Q: The target is a PRD domain-containing protein from Propionispira: MKTKVLQQILRDASLDAEGNVLLKKTLDDIEEILIDTRNCIPDERYLAVGHHMAEVIKRAQRGEVLAKIDQDTEDQIEGSYKEKSRNILTSLKSLGDTTTSSSEIILLAIHLQCASNGF
The starting binder is a nanobody, numbered sequentially like the target: QVQLVETGGGLVQPGGSLKLSCAASGSIFSIFGMGWYRQAPGKQRELVATMSAVGIPNSEDSVKGRFTISRDNAKNTVYLQMNSLKPEDTAVYYCNAVEYGYEIRDYWGQGTQVTVSS

Here is the predicted structure of the unmutated complex.
């Protein structure tokens, strides 16, 4: 990930110091997941994933819970992306149990699958 | 504040073609599942075609082989290519989008009229 893109994500997120540490860590993990498609991934996709992770951290810090995602949408997500999403979100469990809710896992998995497939 | 704008409707003879367009305005950080519905006079609104949030297209049996949904990812725009049009395709065509952003939200366009008539 370009240093300029990471710095833009951090500026836009406006997280506290501990939030920034968690955001940087999760973005490193996400880049590793996307590495085999990395050259085809535009900066806008990294920005989208980074903003999403910032919102995950903010929701966890606020105790906010996402609405349920429909089963038809969930069924279209490959199990490997749900597994990768769960692993990333588990690293945030210090912020509370909401980080690994079904809807958080599914929504991040959508972002990961779309980024990997160029969608 | 997603807004959907349909274009491309009109009057066409049986056997003709039209291409509908629907652009979703919203955050560049959102992912959309999108689709086309239609409503003929005196009938319920019915699904025509979908492009899922993860990029899987589907067309309903009544239009399969004649209508094709496609998407321009850079513009958050879906298209409905409508070929071999029949009088029974006459309807108002509506765009629908489900936004996968901070919340999961559902949006509808204003509709565009398609009339297939001699």
């Amino acid at each position: 990930m370009k240093t300029k893109v990471l710095q833009q994500i951090l500026r836009d997120a406006s997280l506290d110091a501990e939030g920034n540490v968690l955001l940087k860590k999760t973005l490193d993990d996400i880049e590793e997941i996307l590495i085999d498609t990395r050259n085809c991934i535009p900066d806008e996709r990294y920005l989208a994933v980074g903003h999403h992770m910032a919102e995950v951290i903010k929701r966890a810090q606020r105790g906010e819970v996402l609405a349920k995602i429909d089963q038809d949408t969930e069924d279209q997500i490959e199990g490997s992306y749900k597994e990768k999403s769960r692993n990333i979100l588990t690293s945030l469990k210090s912020l509370g149990d909401t980080t690994t809710s079904s809807s958080e896992i599914i929504l991040l998995a959508i972002h990961l699958q779309c980024a990997s497939n160029g969608f | 504040q997603v807004q959907l704008v349909e274009t491309g409707g009109g009057l066409v003879q049986p056997g003709g073609s039209l291409k509908l367009s629907c652009a979703a305005s919203g955050s560049i950080f959102s992912i959309f599942g999108m689709g086309w519905y239609r409503q003929a006079p005196g009938k319920q609104r019915e699904l025509v075609a979908t492009m899922s949030a993860v990029g899987i297209p589907n067309s309903e049996d009544s239009v399969k082989g004649r209508f094709t949904i496609s998407r321009d990812n850079a513009k958050n725009t879906v298209y409905l290519q409508m070929n071999s049009l029949k009088p029974e395709d006459t309807a108002v065509y509506y765009c629908n989008a489900v936004e996968y952003g901070y919340e999961i939200r559902d949006y509808w366009g204003q509709g565009t009229q398609v009339t297939v008539s001699s």
Where do they meet?

A: On a mostly helical target surface, where nonpolar Leu107, Ile110 and Cys114 lie among polar His51, Glu55, Thr73 and Gln76. All structures and binding effects here are predictions, not experimental findings. Mutated residues are the binder's, and the partners they touch are the target's. The best design so far is called the parent.

Q: In CDR1, Phe29 rests on Leu47, Ala48 and His51; in CDR2, Gly55 grazes Phe119. In CDR3, Tyr100 touches Thr73, Leu107 and Ile110, and Tyr102 touches Glu55 and Glu64. True or false: Phe29Tyr + Gly55Asp + Tyr100Leu + Tyr102Asn weakens binding.

A: True, predicted binding is far weaker, with no reliable placement. Losing both tyrosine rings may matter, but no mutation is isolated.

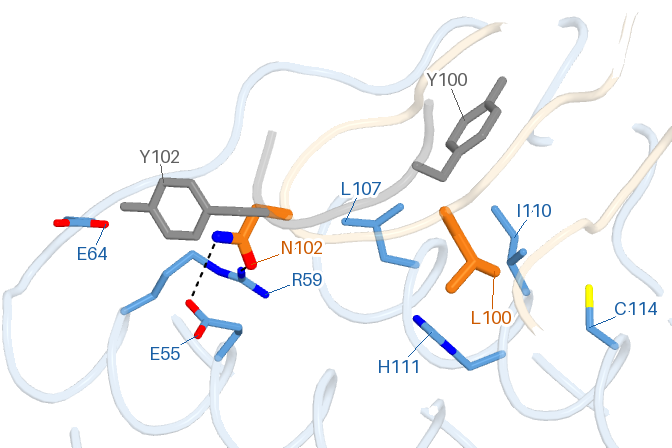
Tyr100Leu and Tyr102Asn, old side chains gray and new orange, with target Glu55, Glu64, Leu107 and Ile110 in blue. The close-ups each come from a single predicted structure, whose polar contacts are dashed; some don't hold up in repeat predictions, and the text doesn't count them.

Q: Tyr100 hydrogen-bonds to Thr73, Tyr102 to Glu64, and Gly101 brushes Leu107. Does Tyr100Pro + Gly101Phe + Tyr102Arg disrupt association?

A: Yes, severely in the prediction, leaving the binding mode uncertain. Adding proline and removing glycine could both restrict CDR3's shape.

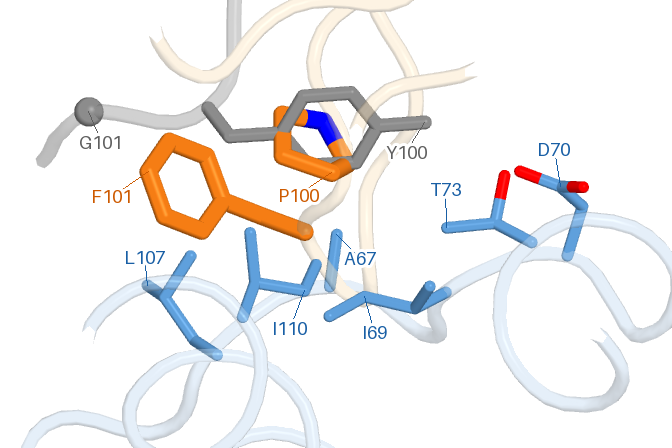
Tyr100Pro and Gly101Phe overlaid on the parent's pose, near target Thr73, Leu107 and Ile110.

Q: Phe29Leu + Tyr100Thr replaces the rings lying against His51 and Ile110, respectively. Should it keep, gain or lose binding?

A: It likely loses a great deal, and no trustworthy arrangement emerges. Smaller side chains may leave both patches poorly covered.

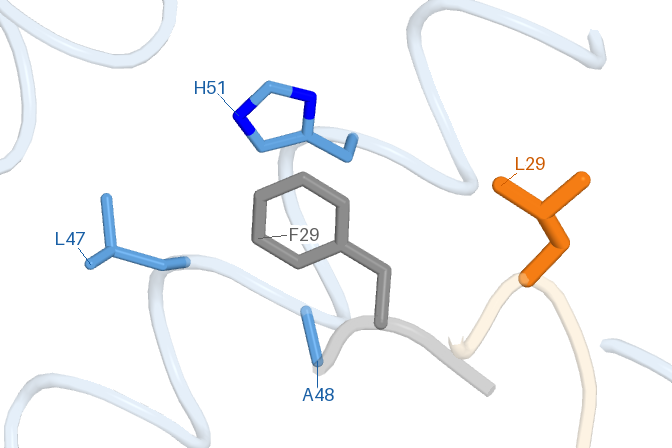
Phe29Leu overlaid on the parent's pose, beside target Leu47, Ala48 and His51.

Q: Phe29 touches Ala48, Val54 touches Gln76 and Gln113, Tyr102 touches Glu64, and Ile104 touches Ile69. Rate Phe29Tyr + Val54Pro + Tyr102Phe + Ile104Leu for affinity.

A: Negative, most likely, with an uncertain fit. Phe102 lacks a hydroxyl to offer Glu64, and proline may strain CDR2, but neither cause is established.

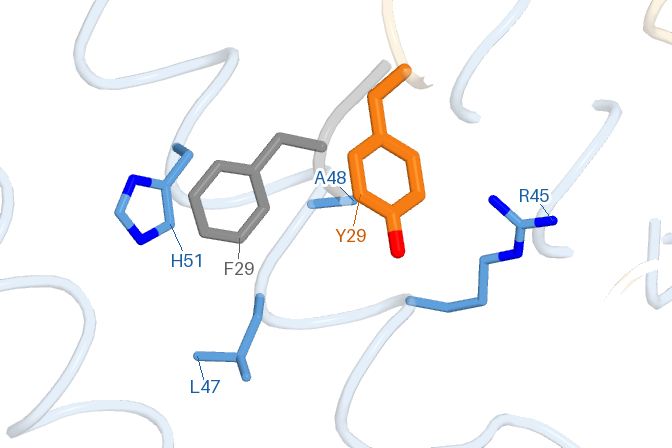
Phe29Tyr overlaid on the parent's pose, beside target Leu47, Ala48 and His51.

Q: In CDR2, Ser52 hydrogen-bonds to Gln76, and Ile56 leans on it. How does Ser52Ala + Ile56Leu bind compared with the parent?

A: Far more weakly, by prediction, with no dependable pose. Alanine lacks serine's hydroxyl, a plausible cause, though Leu56 may contribute.

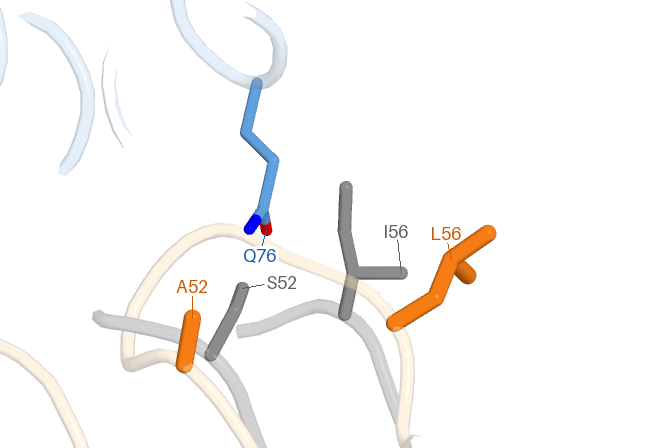
Ser52Ala and Ile56Leu beside target Gln76.

Q: Ile31 covers Ile110, His111 and Cys114, while Val54 and Ile56 meet Gln76. Does Ile31Thr + Val54Met + Ile56His cost any binding?

A: Yes, predicted binding falls, and the placement is unresolved. Smaller, polar threonine may suit that largely nonpolar patch less well.

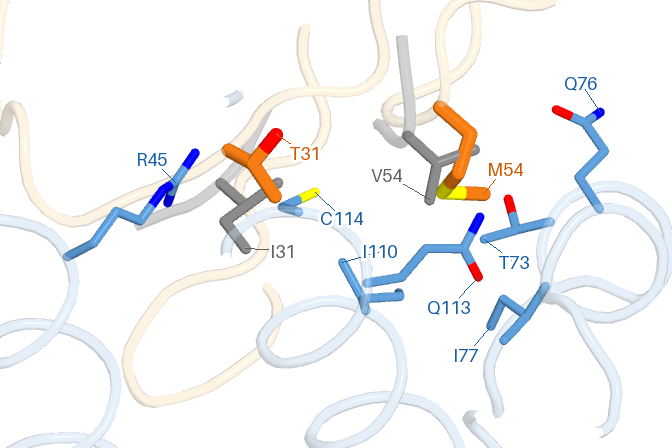
Val54Met and Ile31Thr near target Gln76, Ile110, Gln113 and Cys114.

Q: Ser52 and Ile56 contact Gln76, Gly101 skims Leu107, and Tyr102 meets Glu55 and Glu64. True or false: Ser52Pro + Ile56Leu + Gly101Phe + Tyr102Leu weakens binding.

A: True, it is predicted to be much weaker, without a credible docking. Two hydrogen-bonding hydroxyls disappear, which could explain part of that.

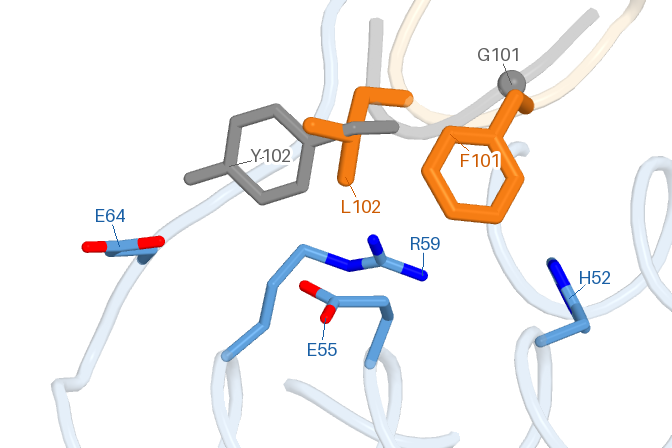
Tyr102Leu and Gly101Phe near target His52, Glu55, Arg59 and Glu64.

Q: Ile28, in CDR1, has no lasting partner, and Ser52 bonds to Gln76. Does Ile28Leu + Ser52Asp disrupt association?

A: Yes, modelled association suffers badly, and no clear pose forms. Aspartate adds charge and cannot donate a hydrogen bond as serine can, making it the likelier cause.

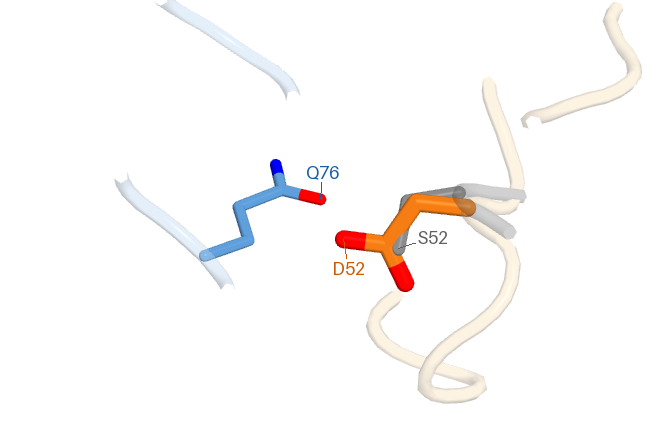
Ser52Asp overlaid on the parent's pose, beside target Gln76.

Q: Ile31 and Tyr100 share Ile110, Gly101 grazes Leu107, and Tyr102 reaches Glu64. Should Ile31Trp + Tyr100Phe + Gly101Leu + Tyr102Ser keep, gain or lose binding?

A: A large loss is expected, with contacts too uncertain to read. Tryptophan and leucine may crowd the site, and Phe100 has no hydroxyl for Thr73.

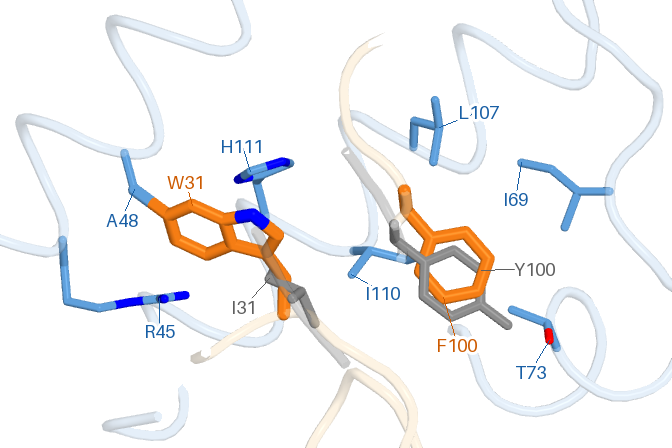
Tyr100Phe and Ile31Trp near target Thr73, Leu107, Ile110 and His111.

Q: Ile28 and Met34, in CDR1, make no steady contact, while Ile56 rests on Gln76. Rate Ile28Thr + Met34Thr + Ile56Arg for affinity.

A: Positive, most likely, so this becomes the parent. Arg56 still lies against Gln76, and neither threonine engages the target. Binder Tyr100 gains Ile69 and a hydrogen bond to Asp70, while some contacts with target Gln113, Cys114 and Phe119 fade. Arginine's long, polar-tipped chain may suit Gln76, but the credit cannot be divided.

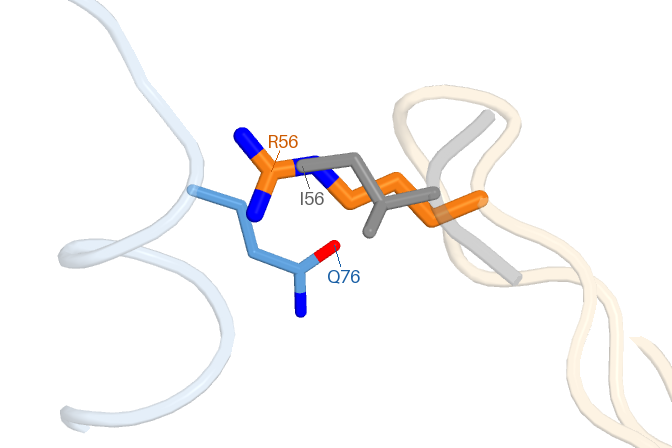
Ile56Arg beside target Gln76.

Q: Now Ile31 and Ala53 touch Ile110, Ser52 bonds to Gln76, and Gly101 brushes Leu66, Ala67 and Leu107. How does Ile31Arg + Ser52Tyr + Ala53Trp + Gly101Met compare with the parent?

A: Predicted binding is far weaker, with no convincing fit. Every side chain grows, so crowding is plausible.

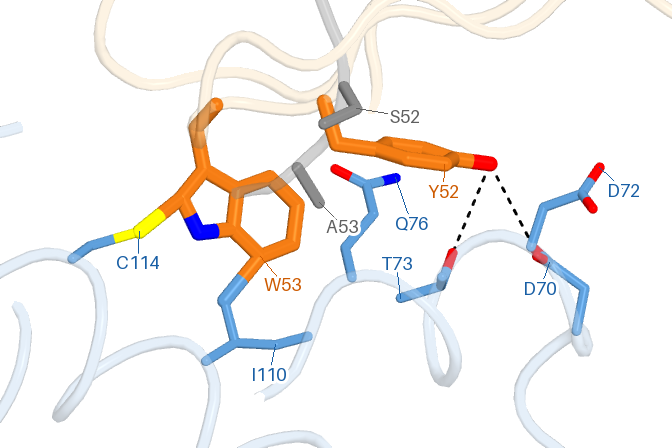
Ala53Trp and Ser52Tyr near target Thr73, Gln76, Ile110 and Cys114.

Q: Ser30, in CDR1, has no steady partner, and Val54 touches Gln76 and Ile110. Does Ser30Leu + Val54Phe cost any binding?

A: Yes, the prediction is weaker. Phe54 additionally reaches Ile77, Gln113 and Cys114, but Leu30 finds no partner. The binder shifts, its Phe29 leaving His51 and its Met51 and Arg71 leaving Phe119. Those losses may outweigh the ring's wider reach.

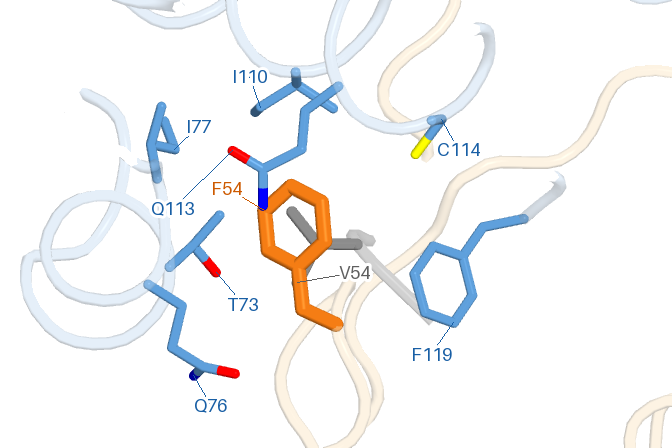
Val54Phe among target Gln76, Ile77, Ile110, Gln113 and Cys114.

Q: Phe29 meets His51, Val54 and Arg56 meet Gln76, and Tyr102 now touches Glu64 and bonds backbone to backbone with Ala67. True or false: Phe29Ile + Val54Phe + Arg56Thr + Tyr102Trp weakens binding.

A: True, computed binding drops sharply. The pose is unreliable, so contacts cannot explain why.

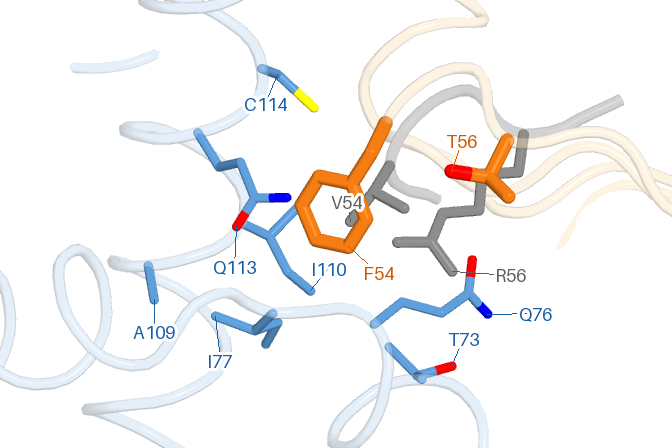
Val54Phe and Arg56Thr near target Gln76, Ile77 and Ile110.

Q: Ile31, Ala53 and Val54 all touch Ile110, and Tyr102 lies against Glu64. Does Ile31Gln + Ala53Tyr + Val54Ile + Tyr102Ala disrupt association?

A: Yes, greatly in the prediction, with no settled placement. Polar glutamine and bulky tyrosine may fit poorly around Ile110.

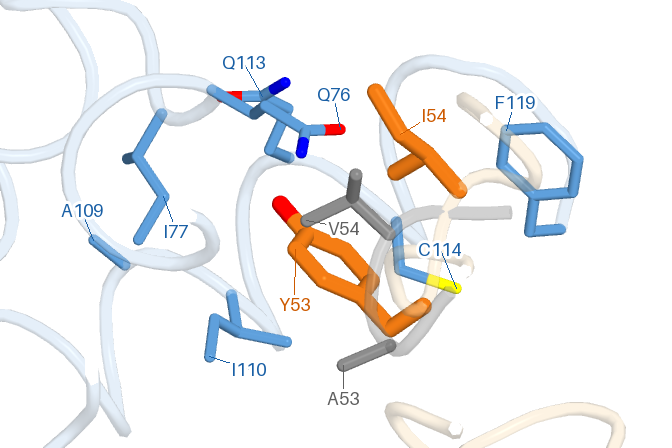
Val54Ile and Ala53Tyr near target Gln76, Ile110 and Cys114.

Q: Val54 contacts Gln76 and Ile110, and Tyr102 contacts Glu64 and Ala67. Should Val54Phe + Tyr102Thr keep, gain or lose binding?

A: It likely keeps about the same binding, and the parent stays. The pose shifts, and Phe54 again adds Ile77, Gln113 and Cys114. Thr102 settles against His52 and Glu55, its backbone hydrogen-bonding to Arg59. Binder Phe29 loses His51 and Tyr100 loses Ile69, so gains and losses may cancel.

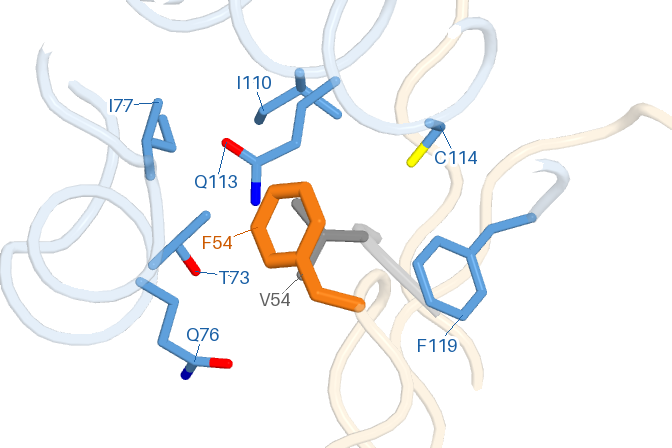
Val54Phe among target Gln76, Ile77, Ile110, Gln113 and Cys114.

Q: Ser30 lacks a partner, Val54 touches Gln76 and Ile110, Tyr102 meets Glu64, and Ile104 rests on Ala67. Rate Ser30Leu + Val54Phe + Tyr102Thr + Ile104Val for affinity.

A: Positive, most likely, and all four carry forward. In a shifted pose, Phe54 and Thr102 make the contacts just described, Leu30 now lies against Arg45, and Val104 grazes Ile69 and Leu107. Binder Tyr100 gains packing with Thr73 and Ile110. Neither pair containing Phe54 helped alone, so the benefit seems to need the combination or Val104, whose smaller size may let CDR3 settle.

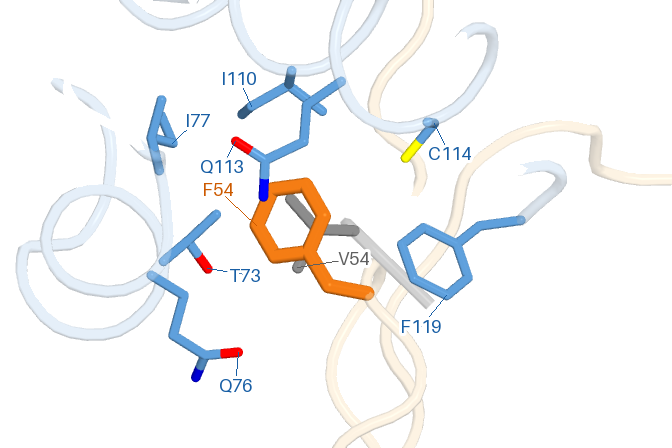
Val54Phe among target Gln76, Ile77, Ile110, Gln113 and Cys114.

Q: Ala53 now brushes Cys114 and Phe119, and Glu103, in CDR3, brushes Leu66 and Leu107. How does Ala53Val + Glu103Asp compare with the parent?

A: It is predicted to bind more tightly and becomes the parent. Val53 sits against Ile110, while Asp103 remains peripheral. Binder Thr102 gains His51, though Tyr100 loses a backbone hydrogen bond to His111. Valine may fill a small nonpolar gap, but its effect is not isolated.

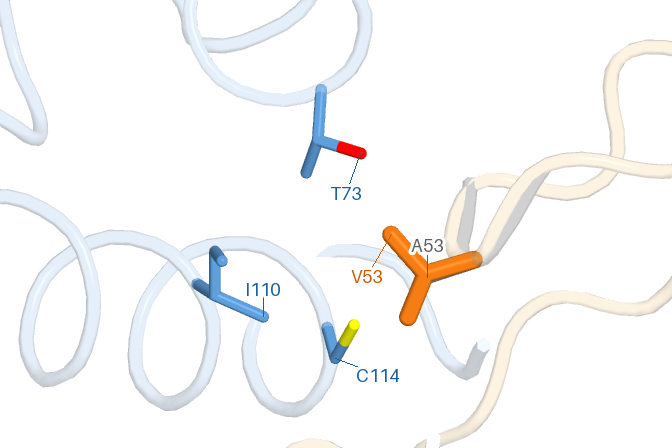
Ala53Val near target Thr73, Ile110 and Cys114.

Q: Leu30 touches Glu44 and Arg45, Ser52 bonds to Gln76, Asp103 grazes Leu66 and Leu107, and Val104 meets Ile69 and Leu107. Does Leu30Lys + Ser52Thr + Asp103Phe + Val104Met cost any binding?

A: Yes, a great deal by prediction. Lys30 only skims Arg45 and Ala48, perhaps repelled by the arginine. Phe103 leaves its ring with little to touch, and binder Thr102 loses His51. Thr52 keeps the hydrogen bond and Met104 adds Ile110, so the contacts only partly explain the drop.

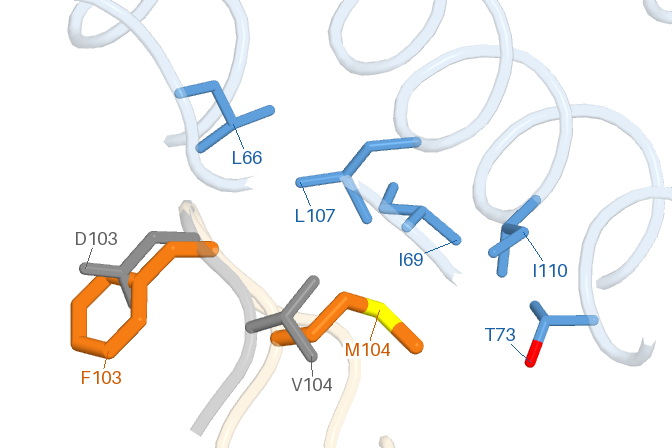
Val104Met and Asp103Phe near target Leu66, Ile69, Leu107 and Ile110.

Q: Which design is best overall?

A: The one carrying Ile28Thr + Ser30Leu + Met34Thr + Ala53Val + Val54Phe + Ile56Arg + Tyr102Thr + Glu103Asp + Ile104Val. It has a confidently modelled interface and far better predicted binding than the start: QVQLVETGGGLVQPGGSLKLSCAASGSTFLIFGTGWYRQAPGKQRELVATMSVFGRPNSEDSVKGRFTISRDNAKNTVYLQMNSLKPEDTAVYYCNAVEYGTDVRDYWGQGTQVTVSS

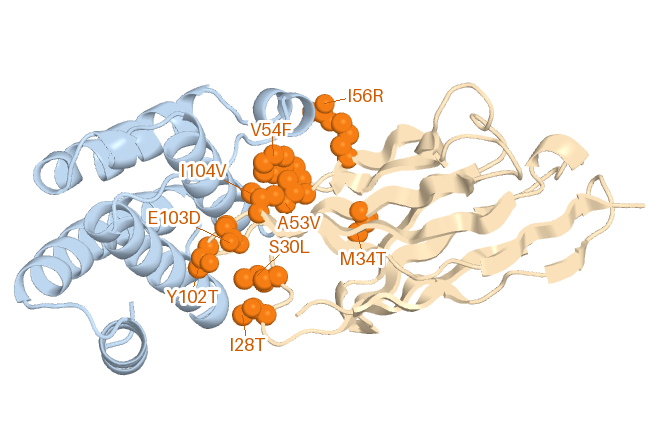
The final complex, target pale blue and binder pale orange, with side chains that differ from the start as orange spheres.

Q: What does this target want from a binder?

A: The predictions favor nonpolar cover over the target's Leu107, Ile110 and Cys114, supplied by binder Ile31, Val53, Phe54, Tyr100 and Val104, with Leu30 against target Glu44 and Arg45. Phe54 reaches widely but appears in improved designs only alongside Leu30, Thr102 and Val104.

They also favor polar partners around that patch: small Ser52 bonding to Gln76, Arg56 beside it, and Tyr100 bonding to Asp70 and Thr73. Binder Gly101 offers its backbone to His52 and His111, and compact Thr102 offers its own to Arg59.

They disfavor replacing binder Phe29, Ile31, Ser52, Tyr100 or Gly101, putting large rings at 53, or putting lysine at 30. Those changes always came with others, so each warning is tentative.